Mutating a minibinder against the thioesterase THEM4

The target was acyl-coenzyme A thioesterase THEM4 from a Bacteroidota bacterium.

Target sequence: MRKIINPYDTLPGSHCFGCSKQNLQGLQMEFYEEGEEIISRWTPKRAFQGYNNVLHGGIQATLMDEIASWLVYVKMLTAGVTSKLDIRYKKPVPIDQGALELRAKINEVKRNLVFISIVLYDAEKNLCSQAEAVFFTYSREYSQKHLGYPENPNLYEEEA

Starting minibinder: MAMSRATERRFARGLKRAARRLARYVEQRNRTKVNMVLQRLANLYGLSDEEADRLRRLVRRIRGLSRRRARRALEALRRMSDEEVLRLYRRAAR

The predicted pose of the binder on its target:
Amino acid sequence: MRKIINPYDTLPGSHCFGCSKQNLQGLQMEFYEEGEEIISRWTPKRAFQGYNNVLHGGIQATLMDEIASWLVYVKMLTAGVTSKLDIRYKKPVPIDQGALELRAKINEVKRNLVFISIVLYDAEKNLCSQAEAVFFTYSREYSQKHLGYPENPNLYEEEA
Amino acid sequence: MAMSRATERRFARGLKRAARRLARYVEQRNRTKVNMVLQRLANLYGLSDEEADRLRRLVRRIRGLSRRRARRALEALRRMSDEEVLRLYRRAAR
Repeated sequence: MRKIINPYDTLPGSHCFGCSKQNLQGLQMEFYEEGEEIISRWTPKRAFQGYNNVLHGGIQATLMDEIASWLVYVKMLTAGVTSKLDIRYKKPVPIDQGALELRAKINEVKRNLVFISIVLYDAEKNLCSQAEAVFFTYSREYSQKHLGYPENPNLYEEEA
Repeated sequence: MAMSRATERRFARGLKRAARRLARYVEQRNRTKVNMVLQRLANLYGLSDEEADRLRRLVRRIRGLSRRRARRALEALRRMSDEEVLRLYRRAAR
């Protein structure tokens, strides 16, 4: 399992709600690659609750969208945008049990469309929600010019 | 919309660098991984829709061979010059 470098962490003005360490109001997610999967472990805060002690469904959607975006970043070597995110909420996610675990993988690639499965487990390893996403990918040149994809991506911390 | 000469040469080299992975996935009949490799090449080299379709047609024709013959054909790309790879690619019209 390899930790993915967030190249935007050192850029002034970087404030992604999902992954930026510079956004103190954001989710500040981190990501790892293991085989075909991207993995994120994330600890809820009270600021993100919906109903009492339940993680807001909109925050779950954001977590899923972000891990899917990083899956495209790593596996497709470019940036993309979400075309569709179809979420099924199966069980409430408590905010007081510790870190969640999200996992995402590519199911299918059809031209520049990438079909992604995402699962979310609570701290007790219960499957709480799952999603199917469709991402539209761009050429690397377009994504570098318009979407901030780095010129020379260094994907993993373990590459020294 | 067409690749420049410099981009065509980089594309040919990229296809050759991907050839072993592509051959392995074709032999395994792993269509998702084949499609992933081809789209990664299209992304990296800015292929138009028509250029990316041509790459897909080239690989689809090779996949029509037996698994072993398909693997050998894809690995043979590694020994071709850039211009030989491009000629093979251009022949995959329609």

Every structure and binding outcome here came from a computed prediction, not a measurement.

1. Mutating Gln39 to Val, in the binder's second helix, gave a variant expected to be a far weaker binder than the starting design. The glutamine had rested against target Met76, Val109, Arg111 and Asn112. Valine may have been too short to span them, but the variant could not be placed reliably on the target, so its contacts were unknown.

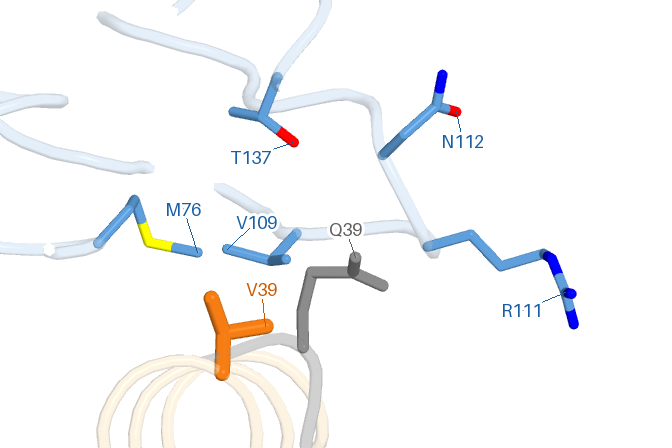
Binder Gln39 to Val, with the old side chain in gray, the new one in orange, and target Met76, Val109, Arg111, Asn112 and Thr137 in blue. Throughout, dashed lines are the polar contacts of just the one model drawn; the text goes by what most predictions agree on, which may be fewer bonds.

2. At the same position, Gln39 to Arg was expected to make a weaker binder. Arginine kept glutamine's neighbors and added a hydrogen bond to the backbone of target Arg111, but binder Asn43 lost its bond to the backbone of target Met76. A longer, positive side chain beside a target arginine may have unsettled the surrounding fit.

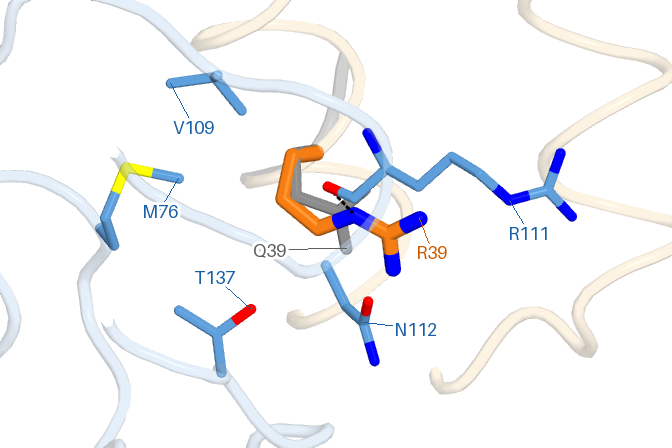
Binder Gln39 to Arg, with target Met76, Val109, Arg111 and Asn112.

3. Met36 to Thr, a turn earlier in the helix, left expected binding about the same. Methionine had leaned on target Lys75, whereas threonine only grazed target Lys75, Met76, Ile106 and Val109. The methionine contact apparently contributed little, and the starting design was retained.

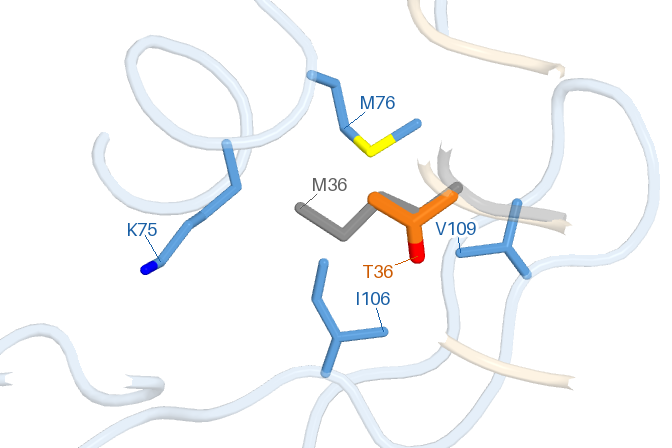
Binder Met36 to Thr, with target Lys75, Met76, Ile106 and Val109.

4. With Leu44 to Met, near the end of the second helix, the binder was expected to be about as strong as before. The side chain exchanged contact with target Arg140 for contact with target Leu77. This seemed an even trade, and the mutation was not kept.

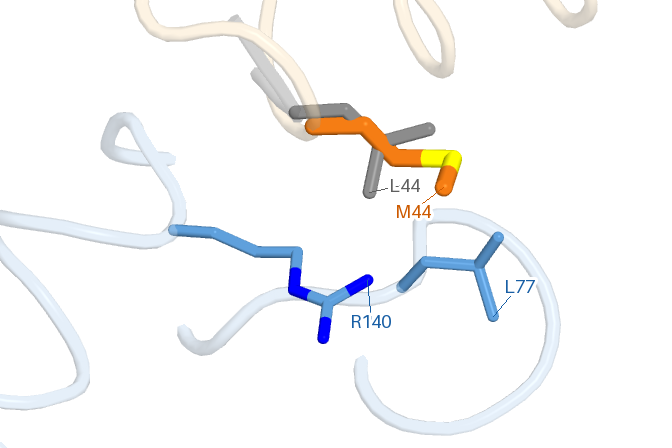
Binder Leu44 to Met, with target Leu77 and Arg140.

5. Lys33 to Arg, early in the second helix, made no appreciable difference to expected binding. Lysine had scarcely reached target Glu36, while arginine lay against it and formed a salt bridge. Charge pairs on a surface compete with water, which may explain the lack of benefit. Lysine stayed.

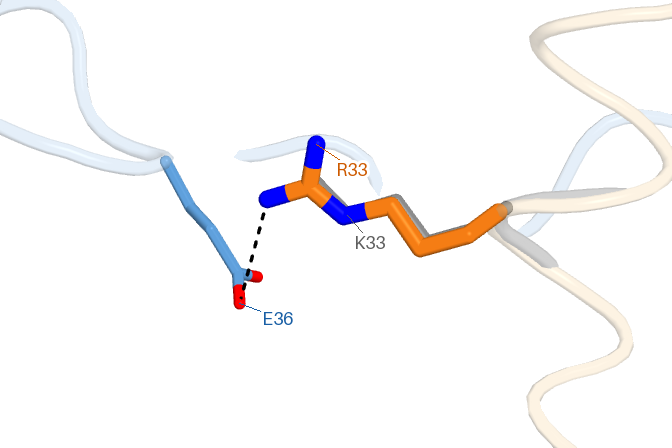
Binder Lys33 to Arg, with target Glu36.

6. The variant carrying Asn43 to Tyr, late in the second helix, was expected to be a weaker binder. Asparagine had touched target Thr78 and hydrogen-bonded to the backbone of target Met76, while its own backbone bonded to that of target Arg140. Tyrosine spread over target Thr78, Thr137, Tyr138 and Ser139 and bonded to Thr137, but gave up the backbone bonds. The broader contact apparently did not replace them.

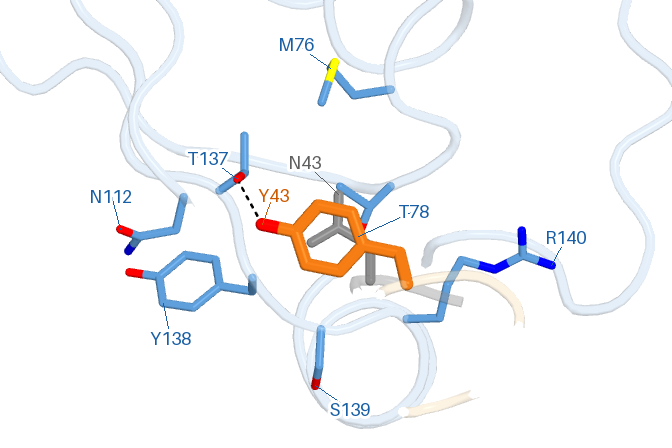
Binder Asn43 to Tyr, with target Met76, Thr78, Thr137, Tyr138, Ser139 and Arg140.

7. Changing Asn35 to Thr, also in the second helix, was expected to yield a weaker binder. The hydrogen bond to the backbone of target Val109 survived, but the close fit against that valine did not, and binder Gln39 lost touch with target Asn112. Asparagine's shape probably mattered alongside its polarity.

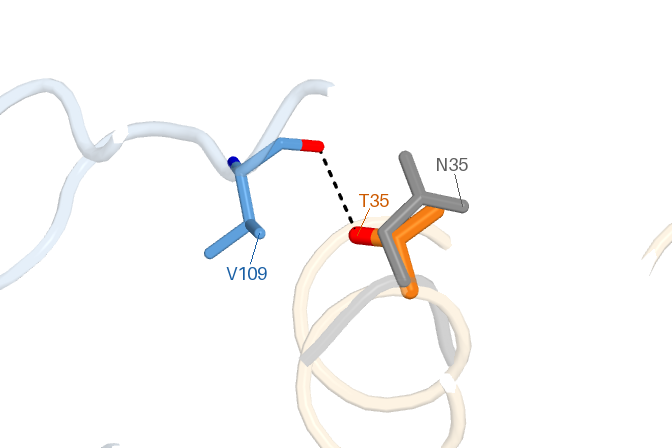
Binder Asn35 to Thr, with target Val109.

8. Leu44 to Val gave a variant expected to be a stronger binder, and it became the best design so far. Valine contacted target Leu77 and Arg140 together, where leucine had reached only Arg140 and methionine only Leu77. Its compact, branched side chain seemed to fit better between them.

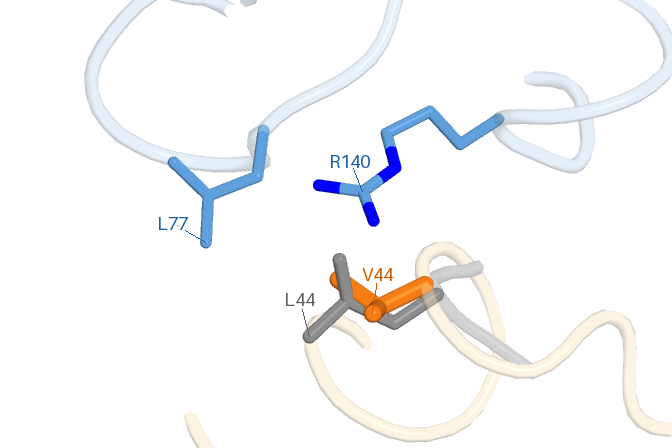
Binder Leu44 to Val, with target Leu77 and Arg140.

9. Asn43 to Gln, combined with Asp53 to Glu in the third helix, was expected to make a far weaker binder than the Val44 design. Glutamate preserved aspartate's salt bridge with target Arg111. Glutamine kept the backbone pairing with target Arg140, but bonded to target Thr137 instead of Met76 and lay against target Ser139 instead of Thr78. That shift was the likelier cause, although neither mutation was tested alone.

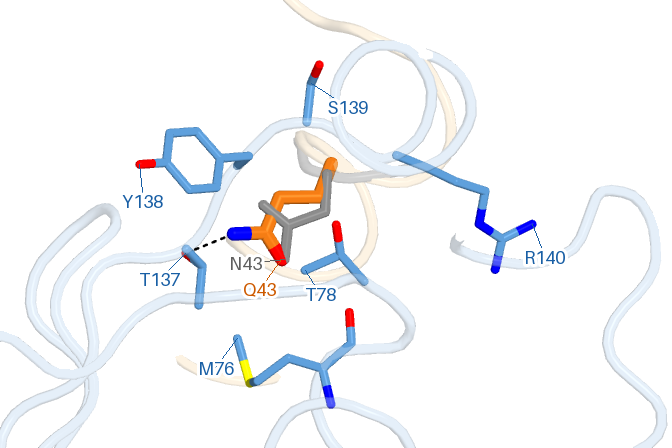
Binder Asn43 to Gln, with target Met76, Thr78, Thr137, Ser139 and Arg140.

10. After Glu27 to Arg, in the first helix, the variant was expected to be a comparable binder to the best design so far. Neither side chain made lasting contact with the target, which probably explained why reversing the charge mattered so little. The mutation was dropped.

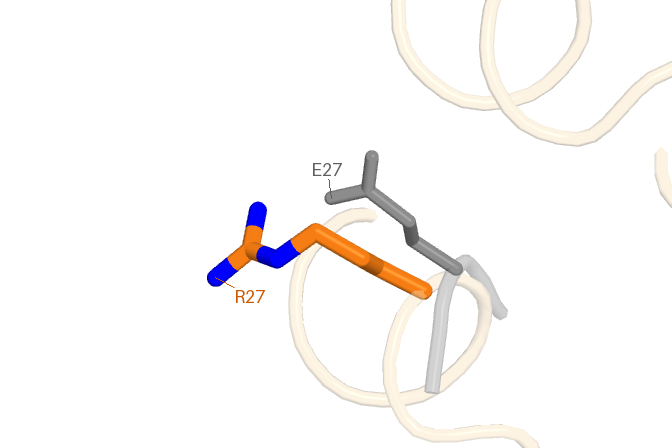
Binder Glu27 to Arg, with no target residue near enough to be drawn.

11. Together, Gln39 to Ser and Val44 to Ile were expected to give a weaker binder. Serine hydrogen-bonded to the backbone of target Arg111 but lost glutamine's broad contact. Isoleucine still touched target Arg140 but no longer target Leu77. Either loss, or both, could have been responsible.

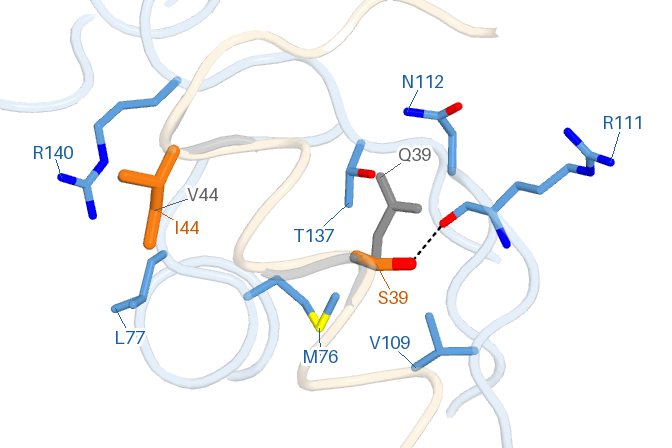
Binder Gln39 to Ser and Val44 to Ile, with target Met76, Leu77, Val109, Arg111, Asn112 and Arg140.

12. A variant pairing Lys33 to Ala with Asn43 to Tyr was expected to be a far weaker binder. In the best design so far, Lys33 had settled into a salt bridge with target Glu36, which alanine could not form. Tyrosine again traded the backbone bonds with target Met76 and Arg140 for a bond to target Thr137, and binder Asn35, Met36 and Gln39 also lost contacts. Removing the lysine may have added to tyrosine's cost, but its share was not isolated.

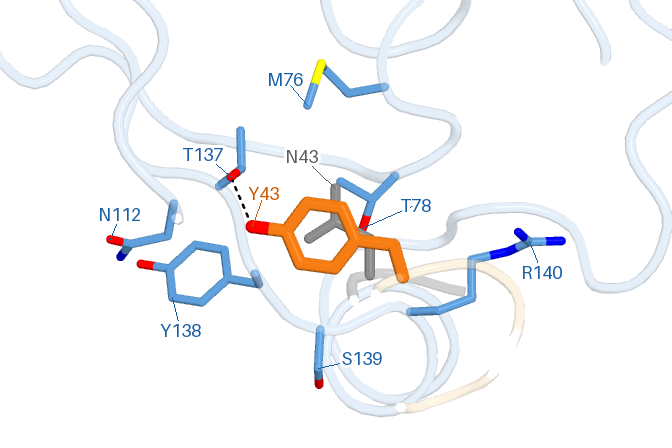
Binder Asn43 to Tyr, with target Met76, Thr78, Thr137, Tyr138, Ser139 and Arg140.

13. With Asn43 to Trp, a far weaker binder was expected. No dependable model of the complex emerged, so the new contacts could not be read. The large ring may not have fitted where asparagine had met target Met76, Thr78 and Arg140.

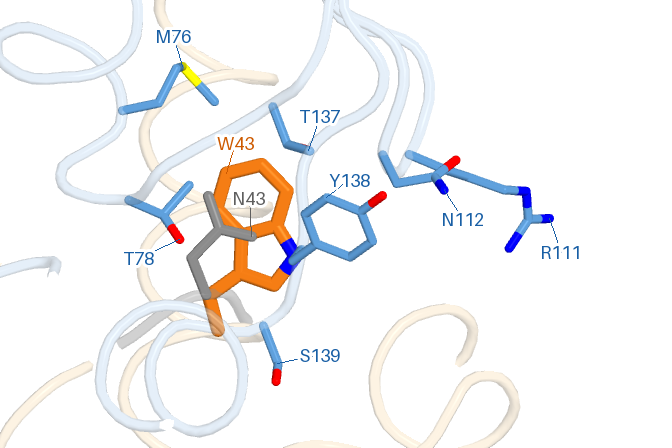
Binder Asn43 to Trp, with target Met76, Thr78, Thr137, Tyr138 and Ser139.

14. Asn43 to Asp was expected to produce a far weaker binder. Aspartate kept the backbone pairing with target Arg140 and bonded to target Thr137, but the bond to target Met76 vanished, and binder Val44 parted from target Leu77. Aspartate matches asparagine in size, yet its charged side chain cannot donate a hydrogen bond to a backbone carbonyl. Every replacement here with readable contacts lost the Met76 bond, suggesting that both length and a donor group mattered.

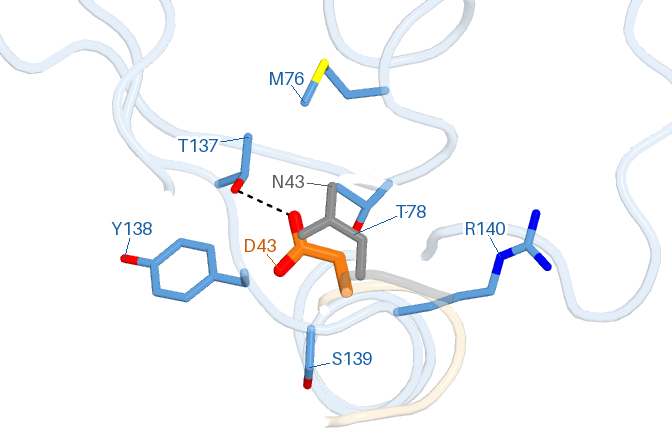
Binder Asn43 to Asp, with target Met76, Thr78, Thr137 and Arg140.

15. Mutating Arg56 to Ala, in the third helix, left expected binding essentially unchanged. The arginine had lain against target Arg111, bringing like charges close, whereas alanine made no stable contact. Relief from repulsion may have offset the lost contact. The mutation was not carried forward.

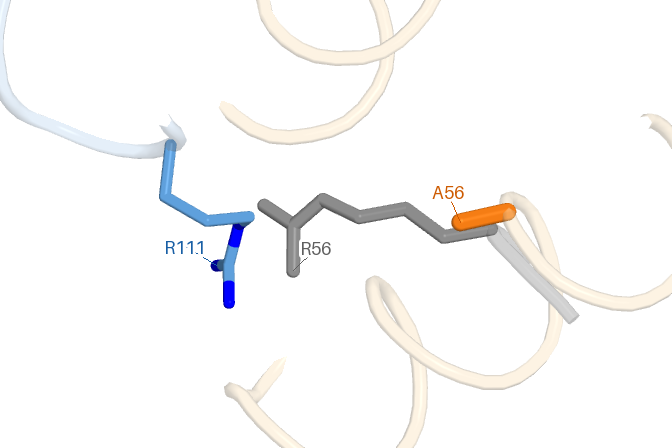
Binder Arg56 to Ala, with target Arg111.

16. Arg40 to Gln in the second helix, with Gly46 to Ser in the following loop, gave a variant expected to be a stronger binder, and both mutations were kept. Glutamine retained arginine's hydrogen bond to the backbone of target Lys75 and its contact with target Leu77, though it no longer pressed against target Lys75 and Met76. Glycine had only brushed target Ser139, while serine sat against target Glu141 and hydrogen-bonded to its backbone. The new loop contact plausibly helped, as might the removal of a positive charge near target Lys75, but the credit could not be divided.

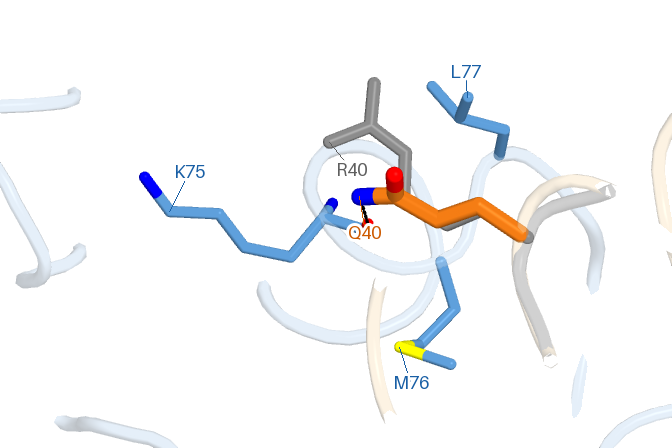
Binder Arg40 to Gln, with target Lys75, Met76 and Leu77.

The best design overall carried Arg40 to Gln, Leu44 to Val and Gly46 to Ser. It was expected to be a far stronger binder than the starting design, and its interface was modelled with confidence.

Final minibinder: MAMSRATERRFARGLKRAARRLARYVEQRNRTKVNMVLQQLANVYSLSDEEADRLRRLVRRIRGLSRRRARRALEALRRMSDEEVLRLYRRAAR

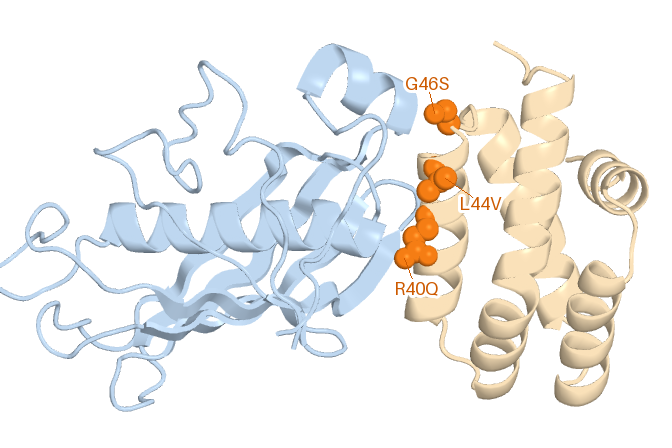
The final complex, with the target in pale blue, the binder in pale orange and the side chains that differ from the start as orange spheres.

For this target, the predictions favored a binder helix whose polar residues hydrogen-bonded to the target's backbone. Binder Thr32 bonded to target Asn107, binder Asn35 to target Val109, binder Gln40 to target Lys75, and binder Asn43 to target Met76 and Arg140. Binder positions 43 and 39 appeared the most demanding, the first preferring asparagine's short, neutral amide and the second a glutamine long enough to lie across target Met76, Val109, Arg111 and Asn112. A compact valine was favored at position 44, between target Leu77 and Arg140, as was Gln40 together with a small, polar Ser46. Binder Lys33 and Asp53 supplied salt bridges to target Glu36 and Arg111, although their separate worth was not established.

The predictions disfavored aromatic or acidic residues at binder position 43, valine or arginine at 39, and threonine at 35. Glutamine at 43 and serine at 39 also fared poorly, though each was tested only alongside another mutation, while the changes at 27, 36 and 56 mattered little. Above all, the predictions favored keeping the backbone hydrogen bonds and the close fit around them over gaining extra contacts at their expense.